# Fitting an antibody to a Cytophagales PH domain-containing protein

One aspartate stands out on this target, a PH domain-containing protein from Cytophagales: the starting antibody Fv engages both its charged side chain and its backbone. All structures and binding effects here come from computer prediction, not experiment.

Target sequence: MEKRWVDKIYTFLVDAEGQPVSKKFDLDKNVKVVHGIVMSSDKPNLLFYRGSQRIELSGEELYPEDFESKMFMSGLAVPPDQKYKSLGNGVVAGNGELKIQFKDTHNPNAAFSAYKVIIGLLCEMK

Starting Fv: VH: EVQLQQPGPVLVKPGASVRMSCKASGYTFTDYPMNWVKQSHGKSLEWIGIIDTINGETKYNQKFKGKATLTVDTSSSTAYMELNSLTSEDSAVYYCTRSILINILYYSLDYWGQGTSVTVSS VL: DVVLTQTPLSLPVNIGDQASISCKSTKSLVSRTGYNGLDWYLQKPGQSPQLLIYLASNRYSGVPDRFSGSGSGTDFTLKISRVEAEDLGVYYCFQTYYIPTFGSGTKLEIK

Structure prediction before any mutation:
Amino acid sequence: MEKRWVDKIYTFLVDAEGQPVSKKFDLDKNVKVVHGIVMSSDKPNLLFYRGSQRIELSGEELYPEDFESKMFMSGLAVPPDQKYKSLGNGVVAGNGELKIQFKDTHNPNAAFSAYKVIIGLLCEMK
Amino acid sequence: EVQLQQPGPVLVKPGASVRMSCKASGYTFTDYPMNWVKQSHGKSLEWIGIIDTINGETKYNQKFKGKATLTVDTSSSTAYMELNSLTSEDSAVYYCTRSILINILYYSLDYWGQGTSVTVSS
Amino acid sequence: DVVLTQTPLSLPVNIGDQASISCKSTKSLVSRTGYNGLDWYLQKPGQSPQLLIYLASNRYSGVPDRFSGSGSGTDFTLKISRVEAEDLGVYYCFQTYYIPTFGSGTKLEIK
Repeated sequence: MEKRWVDKIYTFLVDAEGQPVSKKFDLDKNVKVVHGIVMSSDKPNLLFYRGSQRIELSGEELYPEDFESKMFMSGLAVPPDQKYKSLGNGVVAGNGELKIQFKDTHNPNAAFSAYKVIIGLLCEMK
Repeated sequence: EVQLQQPGPVLVKPGASVRMSCKASGYTFTDYPMNWVKQSHGKSLEWIGIIDTINGETKYNQKFKGKATLTVDTSSSTAYMELNSLTSEDSAVYYCTRSILINILYYSLDYWGQGTSVTVSS
Repeated sequence: DVVLTQTPLSLPVNIGDQASISCKSTKSLVSRTGYNGLDWYLQKPGQSPQLLIYLASNRYSGVPDRFSGSGSGTDFTLKISRVEAEDLGVYYCFQTYYIPTFGSGTKLEIK
């Protein structure tokens, strides 16, 4: 049986300048392994210049505090199947969760306005 | 209201260059990449390339590499395309159009300028 | 490059008729997660193209429900259940799965 792939999308709002945002999202119980991660925004310039976060997936710290969000943003005209940053052999989901500790930081290149952070996970389903 | 304002028709001679503008208003220019599209004789559409309005990085259709140069001026919310070494094959309507994120993986072209008609005539 | 071939090239109709337009791709446009990177655009006479359908089957905001898109992989169809005068123009399919390319175009016109 071929692997079944699903994009899992998680969002949160940053509606105040310098706002720390702590979010936990339960992984779908049918997710077997998470293979990739990508970030975007409805206001990409704000995420690119201002965003950083700690990312933990199913109890594993994937990226430490202050890891810049732009490192997960995809380039222009990249095929959809190539947009995810690889998590190597993948992270076994278990009954785990996606934890994000996001920080908006002042940047003179991007004046604050409220923005939505979007996180995509490439998931192999059971 | 989102608008992409392009100049009216231009007549140019073979061998010359032309630079056309696309002035954005009604939205934050740096939130959306800008695309350029060629339409020959009111029928076929060809994607020319895309420019990142944040940092000026570009990607071109191979057919237009060396022919078209895309730039942006973020302070004026304006995208530009320059076509060099013009021939009659370059006579067309040229559109600017912005990318909108449909989901994290896909873009569509939701707003288009009215187009600039370029006529290359000896 | 991905070539999108539309049929027919010209589609004469009466108001109220159903219309069906085909778009065939030389490469599969379905992602590993099941999404098809194909759009439909309408260019009315004297106007710029406008987005109608995205991801093969989703109507863009403000598009009437008489427009529907279907298909997957390499074969895609746009249907108009009851053609109205405002629907006249040239229809293009468009893919963004690879380097973006447009279809050959289908002119919808009154008999």

Numbering is sequential along each chain. Antibody residues are marked heavy-chain or light-chain, and unmarked residues belong to the target.

The aspartate is Asp81, met by light-chain Arg32 and Tyr97. Heavy-chain CDR-H3 reaches a largely hydrophobic strand surface around Val38, while CDR-H1 and CDR-H2 cover the Asn45 helix and the Leu76 loop. Each candidate is built on and compared with the incumbent, the best design so far.

## The light-chain loops and CDR-H3

What does light-chain proline 100 to phenylalanine do? It is predicted to be beneficial, and the candidate becomes the incumbent. Neither side chain at this CDR-L3 position holds a stable contact with the target, so contacts do not explain the gain.

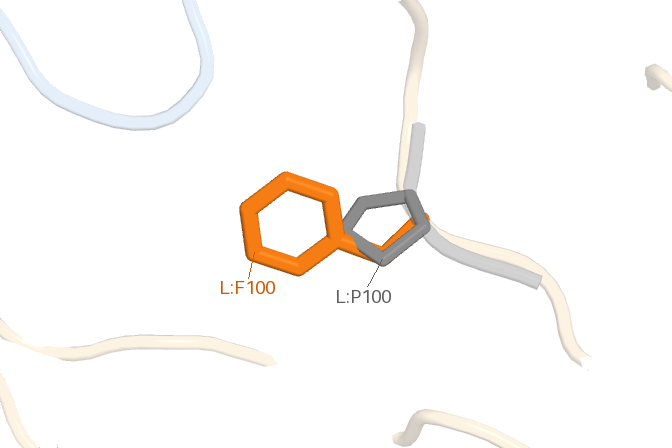
Light-chain proline 100 to phenylalanine, with the old side chain gray and the new orange; target residues, blue in these close-ups, are too distant to appear. The close-ups each come from a single predicted structure, whose polar contacts are dashed; some don't hold up in repeat predictions, and the text doesn't count them.

What follows from heavy-chain glutamate 57 to aspartate, threonine 58 to serine and leucine 105 to valine, with light-chain arginine 32 to asparagine? The candidate ranks far worse. Light-chain Asn32 keeps a backbone hydrogen bond to Asp81 but gives up the arginine's salt bridge and its reach to Trp5 and Leu122, a plausible cause. Heavy-chain Val105 trades Tyr84 for Val38 and Pro80, and the other mutations lie at the fringe of Leu76.

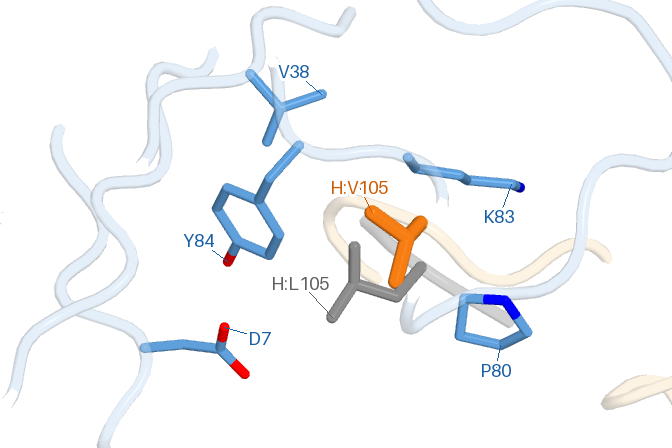
Heavy-chain leucine 105 to valine, beside target Val38, Pro80, Lys83 and Tyr84.

How does heavy-chain tyrosine 106 to phenylalanine fare? It is predicted to be neutral, and the incumbent stays. Either ring rests against Pro80, suggesting that the hydroxyl adds little to this nonpolar contact.

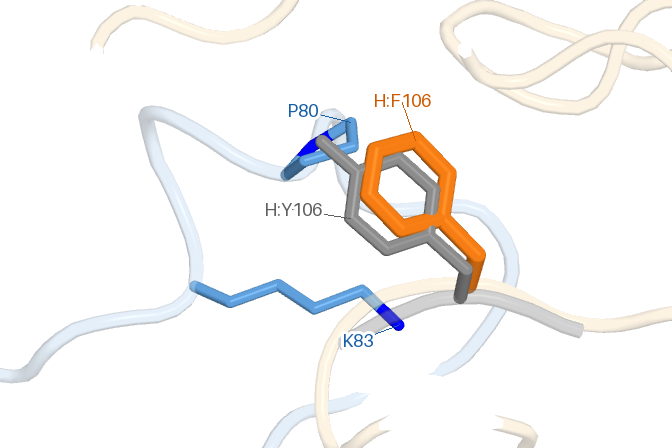
Heavy-chain tyrosine 106 to phenylalanine, beside target Pro80 and Lys83.

What of heavy-chain proline 33 to tyrosine, isoleucine 51 to leucine, glutamate 57 to leucine and isoleucine 104 to serine? Together they are predicted to be strongly deleterious. Heavy-chain Ile104 lies against Val38, Ser40 and Ile118, whereas serine offers only a hydrogen bond to Ser40, probably a poor exchange for hydrophobic cover. Heavy-chain Tyr33 still meets Leu76, and the leucines contribute little contact.

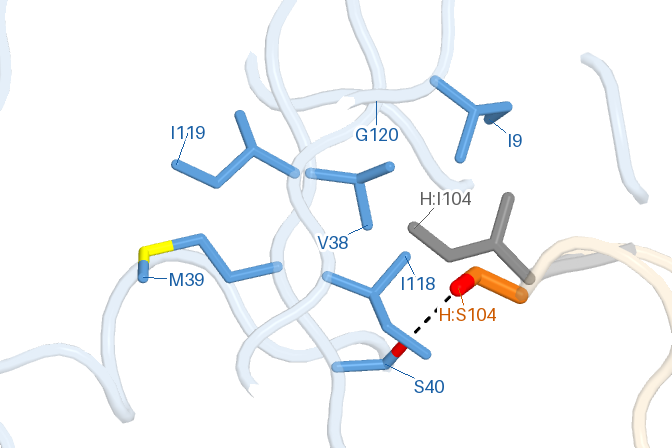
Heavy-chain isoleucine 104 to serine, beside target Ile9, Val38, Ser40 and Ile118.

## The Asn45 helix and the Pro80 region

How do heavy-chain aspartate 31 to asparagine, asparagine 103 to leucine and tyrosine 106 to phenylalanine combine? The candidate ranks about level and is set aside. Heavy-chain Asn31 stays against Lys43 and Pro44, heavy-chain Phe106 stays against Pro80, and heavy-chain position 103 remains out of stable contact. Heavy-chain Leu105 loses its backbone hydrogen bond to Lys83 without evident net cost.

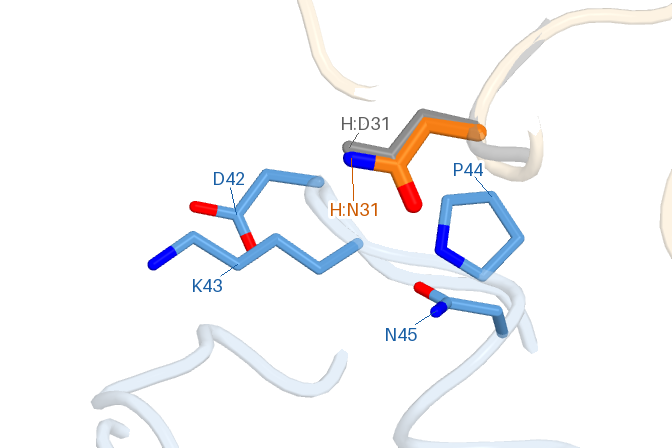
Heavy-chain aspartate 31 to asparagine, beside target Asp42, Lys43, Pro44 and Asn45.

What happens with heavy-chain leucine 105 to proline, plus light-chain serine 31 to proline and tyrosine 97 to phenylalanine? This candidate ranks far worse, and its placement on the target is unreliable. Proline lacks the backbone NH that heavy-chain Leu105 may use to bond Lys83, and phenylalanine lacks the hydroxyl that light-chain Tyr97 offers Asp81. The prolines may also distort their loops, but these explanations remain conjecture.

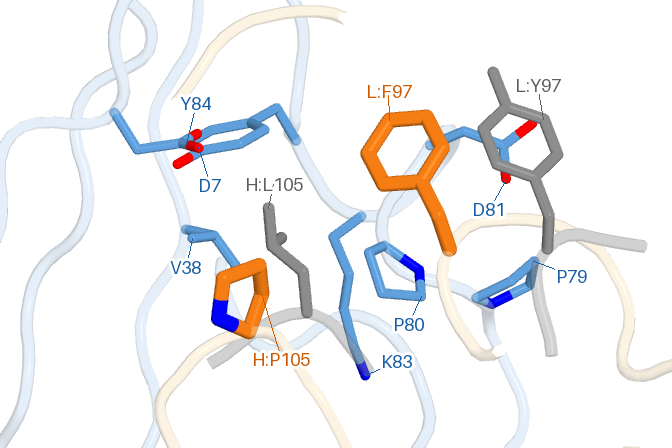
Light-chain tyrosine 97 to phenylalanine and heavy-chain leucine 105 to proline, beside target Pro80, Asp81, Lys83 and Tyr84.

What does heavy-chain aspartate 31 to asparagine do alone? Its predicted effect is neutral, leaving the incumbent in place. The amide keeps the Lys43 and Pro44 contacts and adds a hydrogen bond to the Asn45 backbone, so an extra bond need not improve a design.

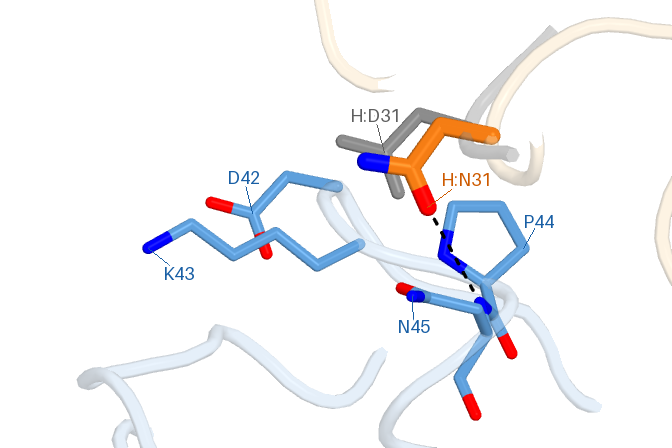
Heavy-chain aspartate 31 to asparagine, near target Lys43, Pro44 and Asn45.

What comes of heavy-chain aspartate 31 to phenylalanine, isoleucine 50 to valine and leucine 101 to glutamine, with light-chain tyrosine 97 to arginine? The set is predicted to be strongly deleterious. Light-chain Arg97 forms a salt bridge with Asp81 but leaves Pro79 and Pro80, while light-chain Arg32 loses its own bridge, hinting that the arginines compete. Heavy-chain Val50 also lets go of Leu76. New contacts from heavy-chain Phe31 to Asn45 and heavy-chain Gln101 to Ser40 do not compensate.

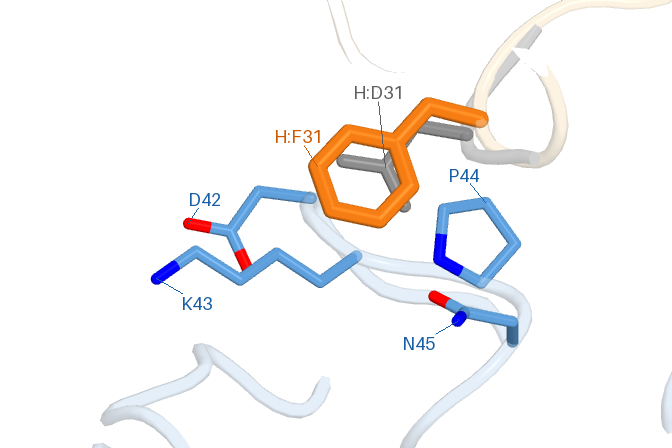
Heavy-chain aspartate 31 to phenylalanine, beside target Lys43, Pro44 and Asn45.

## The strand surface and its neighbors

Where do heavy-chain isoleucine 102 to valine and isoleucine 104 to phenylalanine, with light-chain leucine 29 to valine and tyrosine 35 to lysine, leave the design? It ranks much the same, and the incumbent holds. Heavy-chain Phe104 extends to Asp7, Ile9, Tyr84 and Gly120, and light-chain Lys35 turns a glancing contact with Asp7 into a salt bridge. Neither valine engages the target. Heavy-chain Asp31 and Ile54 slip off Pro44, which may offset the gains.

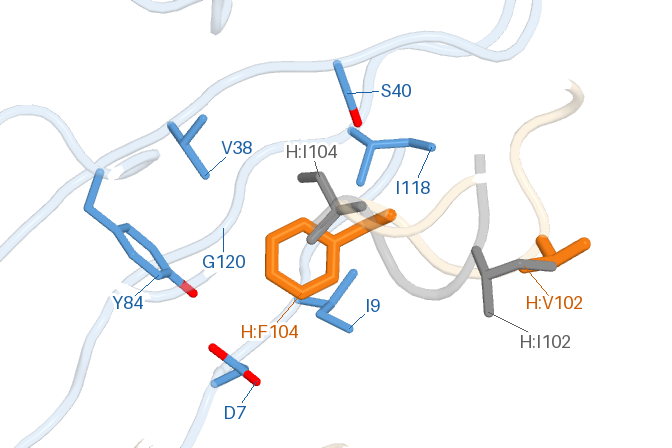
Heavy-chain isoleucine 104 to phenylalanine and isoleucine 102 to valine, with target Ile9, Val38, Tyr84 and Ile118.

What is the effect of heavy-chain threonine 30 to histidine, aspartate 31 to threonine, isoleucine 104 to histidine and tyrosine 106 to valine? The candidate ranks worse. Heavy-chain His104 hydrogen-bonds to Asp7 but leaves Ile118, and light-chain Thr33 loses its own bond to Asp7. Heavy-chain His30 drops the bond to Asn45, heavy-chain Thr31 leaves Lys43, and heavy-chain Val106 only grazes Pro80. These losses may add up.

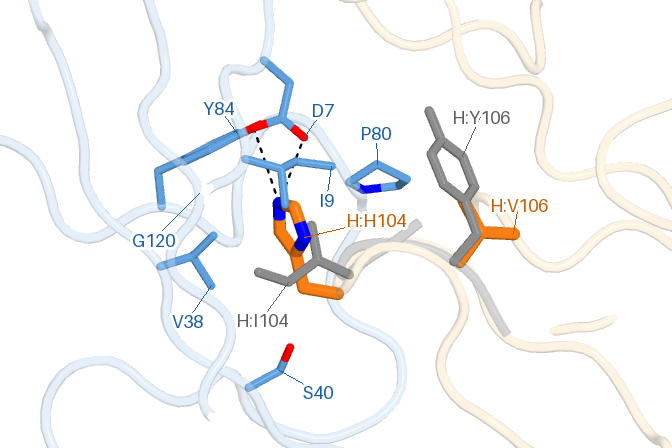
Heavy-chain isoleucine 104 to histidine and tyrosine 106 to valine, with target Asp7, Ile9, Val38 and Pro80.

And heavy-chain asparagine 103 to leucine, isoleucine 104 to phenylalanine and tyrosine 106 to isoleucine, with light-chain isoleucine 99 to leucine? The group is predicted to be beneficial and yields a new incumbent. Heavy-chain Phe104 spans Ile9, Val38, Tyr84 and Gly120, heavy-chain Ile106 keeps Pro80, and the new leucines make little or no contact. Heavy-chain Glu57 and Lys59 settle against Leu76, and heavy-chain Tyr107 against Ala77, though heavy-chain Thr30 loses its bond to Asn45. Broader nonpolar coverage may help, but phenylalanine also appears in a neutral candidate and cannot take sole credit.

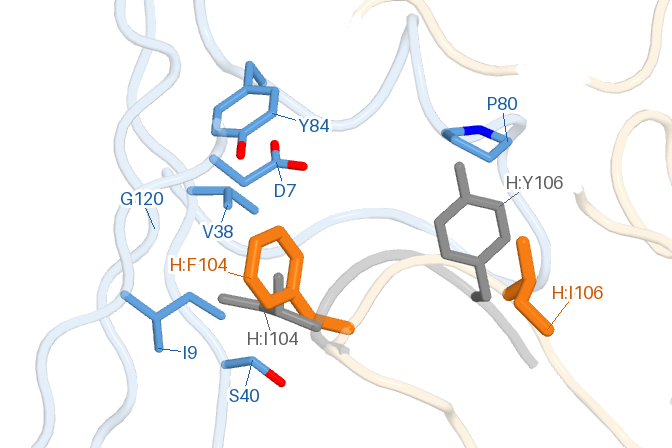
Heavy-chain isoleucine 104 to phenylalanine and tyrosine 106 to isoleucine, with target Ile9, Val38, Pro80 and Tyr84.

## The Asn45 helix and the Leu76 loop

What results from heavy-chain aspartate 31 to asparagine and asparagine 55 to threonine, with light-chain tyrosine 35 to lysine? The candidate ranks better and takes over as incumbent. Heavy-chain Asn31 moves into contact with Lys43 and Pro44 and bonds the Asn45 backbone, while heavy-chain Thr30 regains its hydrogen bond. Heavy-chain Thr55 newly reaches Phe48, and light-chain Lys35 pairs with Asp7. The asparagine and lysine both occur in earlier neutral candidates, so the benefit may depend on the threonine or on context.

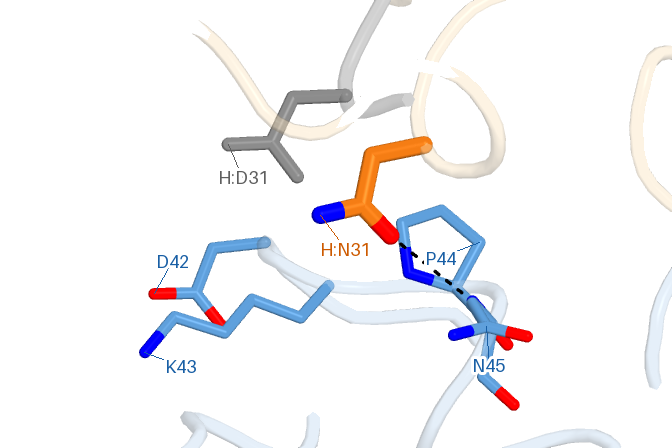
Heavy-chain aspartate 31 to asparagine, alongside target Lys43, Pro44 and Asn45.

How do heavy-chain asparagine 31 to aspartate and tyrosine 107 to serine, with light-chain leucine 99 to isoleucine and phenylalanine 100 to proline, compare? They are predicted to be strongly deleterious. Heavy-chain Tyr107 and light-chain Phe100 both lie against Ala77 in the incumbent, with light-chain Leu99 at its edge, and none of their replacements holds on. Uncovering this loop plausibly hurts. Heavy-chain Asp31 also gives up Lys43 and the Asn45 bond.

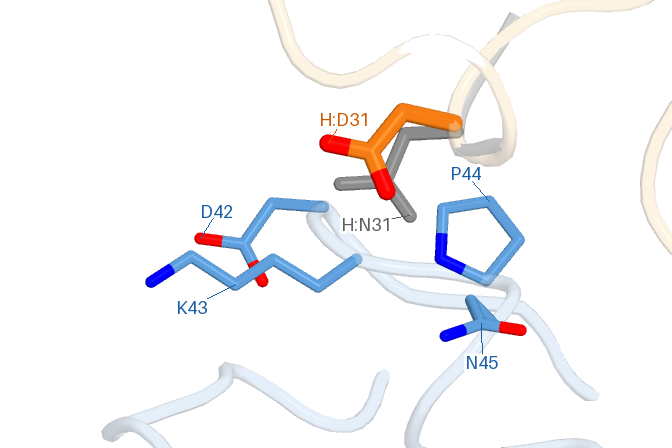
Heavy-chain asparagine 31 to aspartate, beside target Lys43, Pro44 and Asn45.

What about heavy-chain isoleucine 50 to valine and tyrosine 107 to tryptophan, with light-chain serine 31 to glutamine and tyrosine 97 to threonine? The candidate ranks far worse, with no dependable binding arrangement predicted. The original residues meet Leu76, Ala77 and the stretch from Pro79 to Asp81. Threonine is probably too short to replace light-chain Tyr97, and tryptophan may crowd Ala77, but no cause can be singled out.

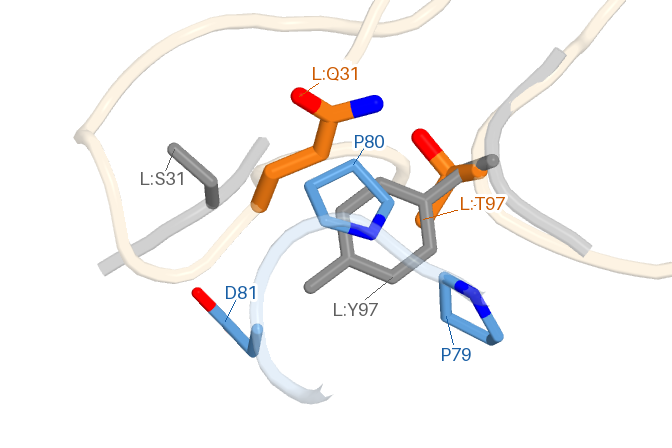
Light-chain tyrosine 97 to threonine and serine 31 to glutamine, overlaid on the incumbent's pose beside target Pro79, Pro80 and Asp81.

What do heavy-chain threonine 30 to valine, isoleucine 50 to leucine and lysine 59 to glutamine, with light-chain serine 31 to aspartate, bring? The predicted effect is strongly deleterious. Light-chain Asp31 puts negative charge near Asp7 and Asp81, where repulsion is likely. Heavy-chain Val30 lacks the hydroxyl that bonds Asn45, and heavy-chain Gln59 shifts to Ala77, losing the lysine's bond to the Leu76 backbone. Heavy-chain Leu50 retains its Leu76 contact.

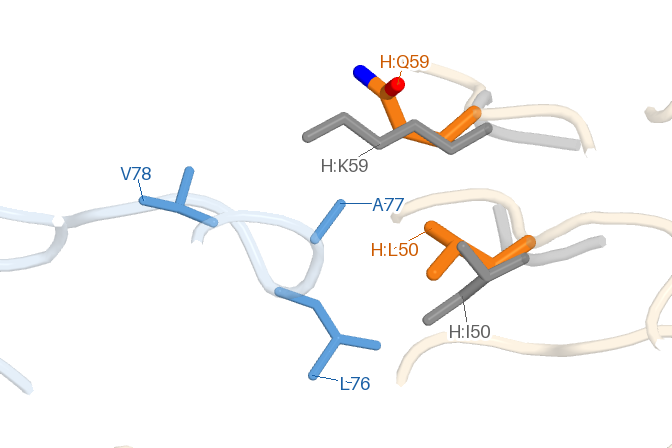
Heavy-chain lysine 59 to glutamine and isoleucine 50 to leucine, beside target Leu76, Ala77 and Val78.

## The whole interface

The best design carries heavy-chain Asn31, Thr55, Leu103, Phe104 and Ile106, with light-chain Lys35, Leu99 and Phe100. It ranks far better than the start, and its interface is predicted with confidence.

Final Fv: VH: EVQLQQPGPVLVKPGASVRMSCKASGYTFTNYPMNWVKQSHGKSLEWIGIIDTITGETKYNQKFKGKATLTVDTSSSTAYMELNSLTSEDSAVYYCTRSILILFLIYSLDYWGQGTSVTVSS VL: DVVLTQTPLSLPVNIGDQASISCKSTKSLVSRTGKNGLDWYLQKPGQSPQLLIYLASNRYSGVPDRFSGSGSGTDFTLKISRVEAEDLGVYYCFQTYYLFTFGSGTKLEIK

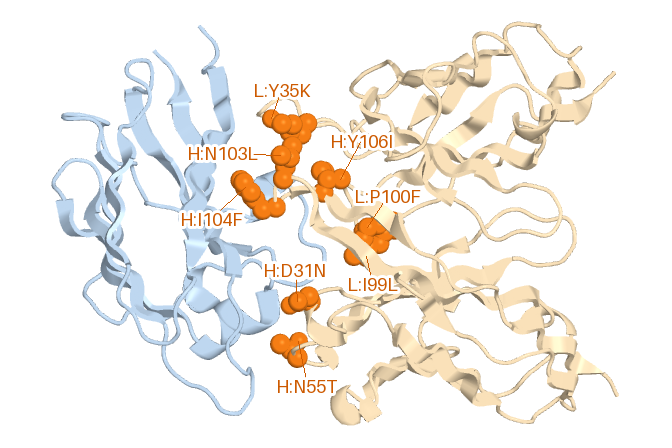
The final complex, with the target pale blue, the antibody pale orange and the mutated side chains as orange spheres.

Most mutations come in groups, so individual preferences are inferences. Around Asp81 and Asp7, the predictions favor positive charges and hydrogen-bonding groups: light-chain Arg32, Thr33, Lys35 and Tyr97. Across Ile9, Val38 and Ile118, they favor a sizeable hydrophobic residue at heavy-chain position 104, and Pro80 accepts either a ring or isoleucine at heavy-chain position 106.

At Leu76 and Ala77, they favor cover from heavy-chain Ile50, Lys59 and Tyr107 and light-chain Phe100, the only mutation predicted to help when tested alone. Along the Asn45 helix, they favor small polar residues at heavy-chain positions 30 and 31, with heavy-chain Ile54 and Thr55 against Phe48.

The predictions argue against negative charge near the target's aspartates, polar replacements at heavy-chain position 104, new prolines in the contact loops, and changes that remove light-chain Arg32 or Tyr97 or uncover Ala77.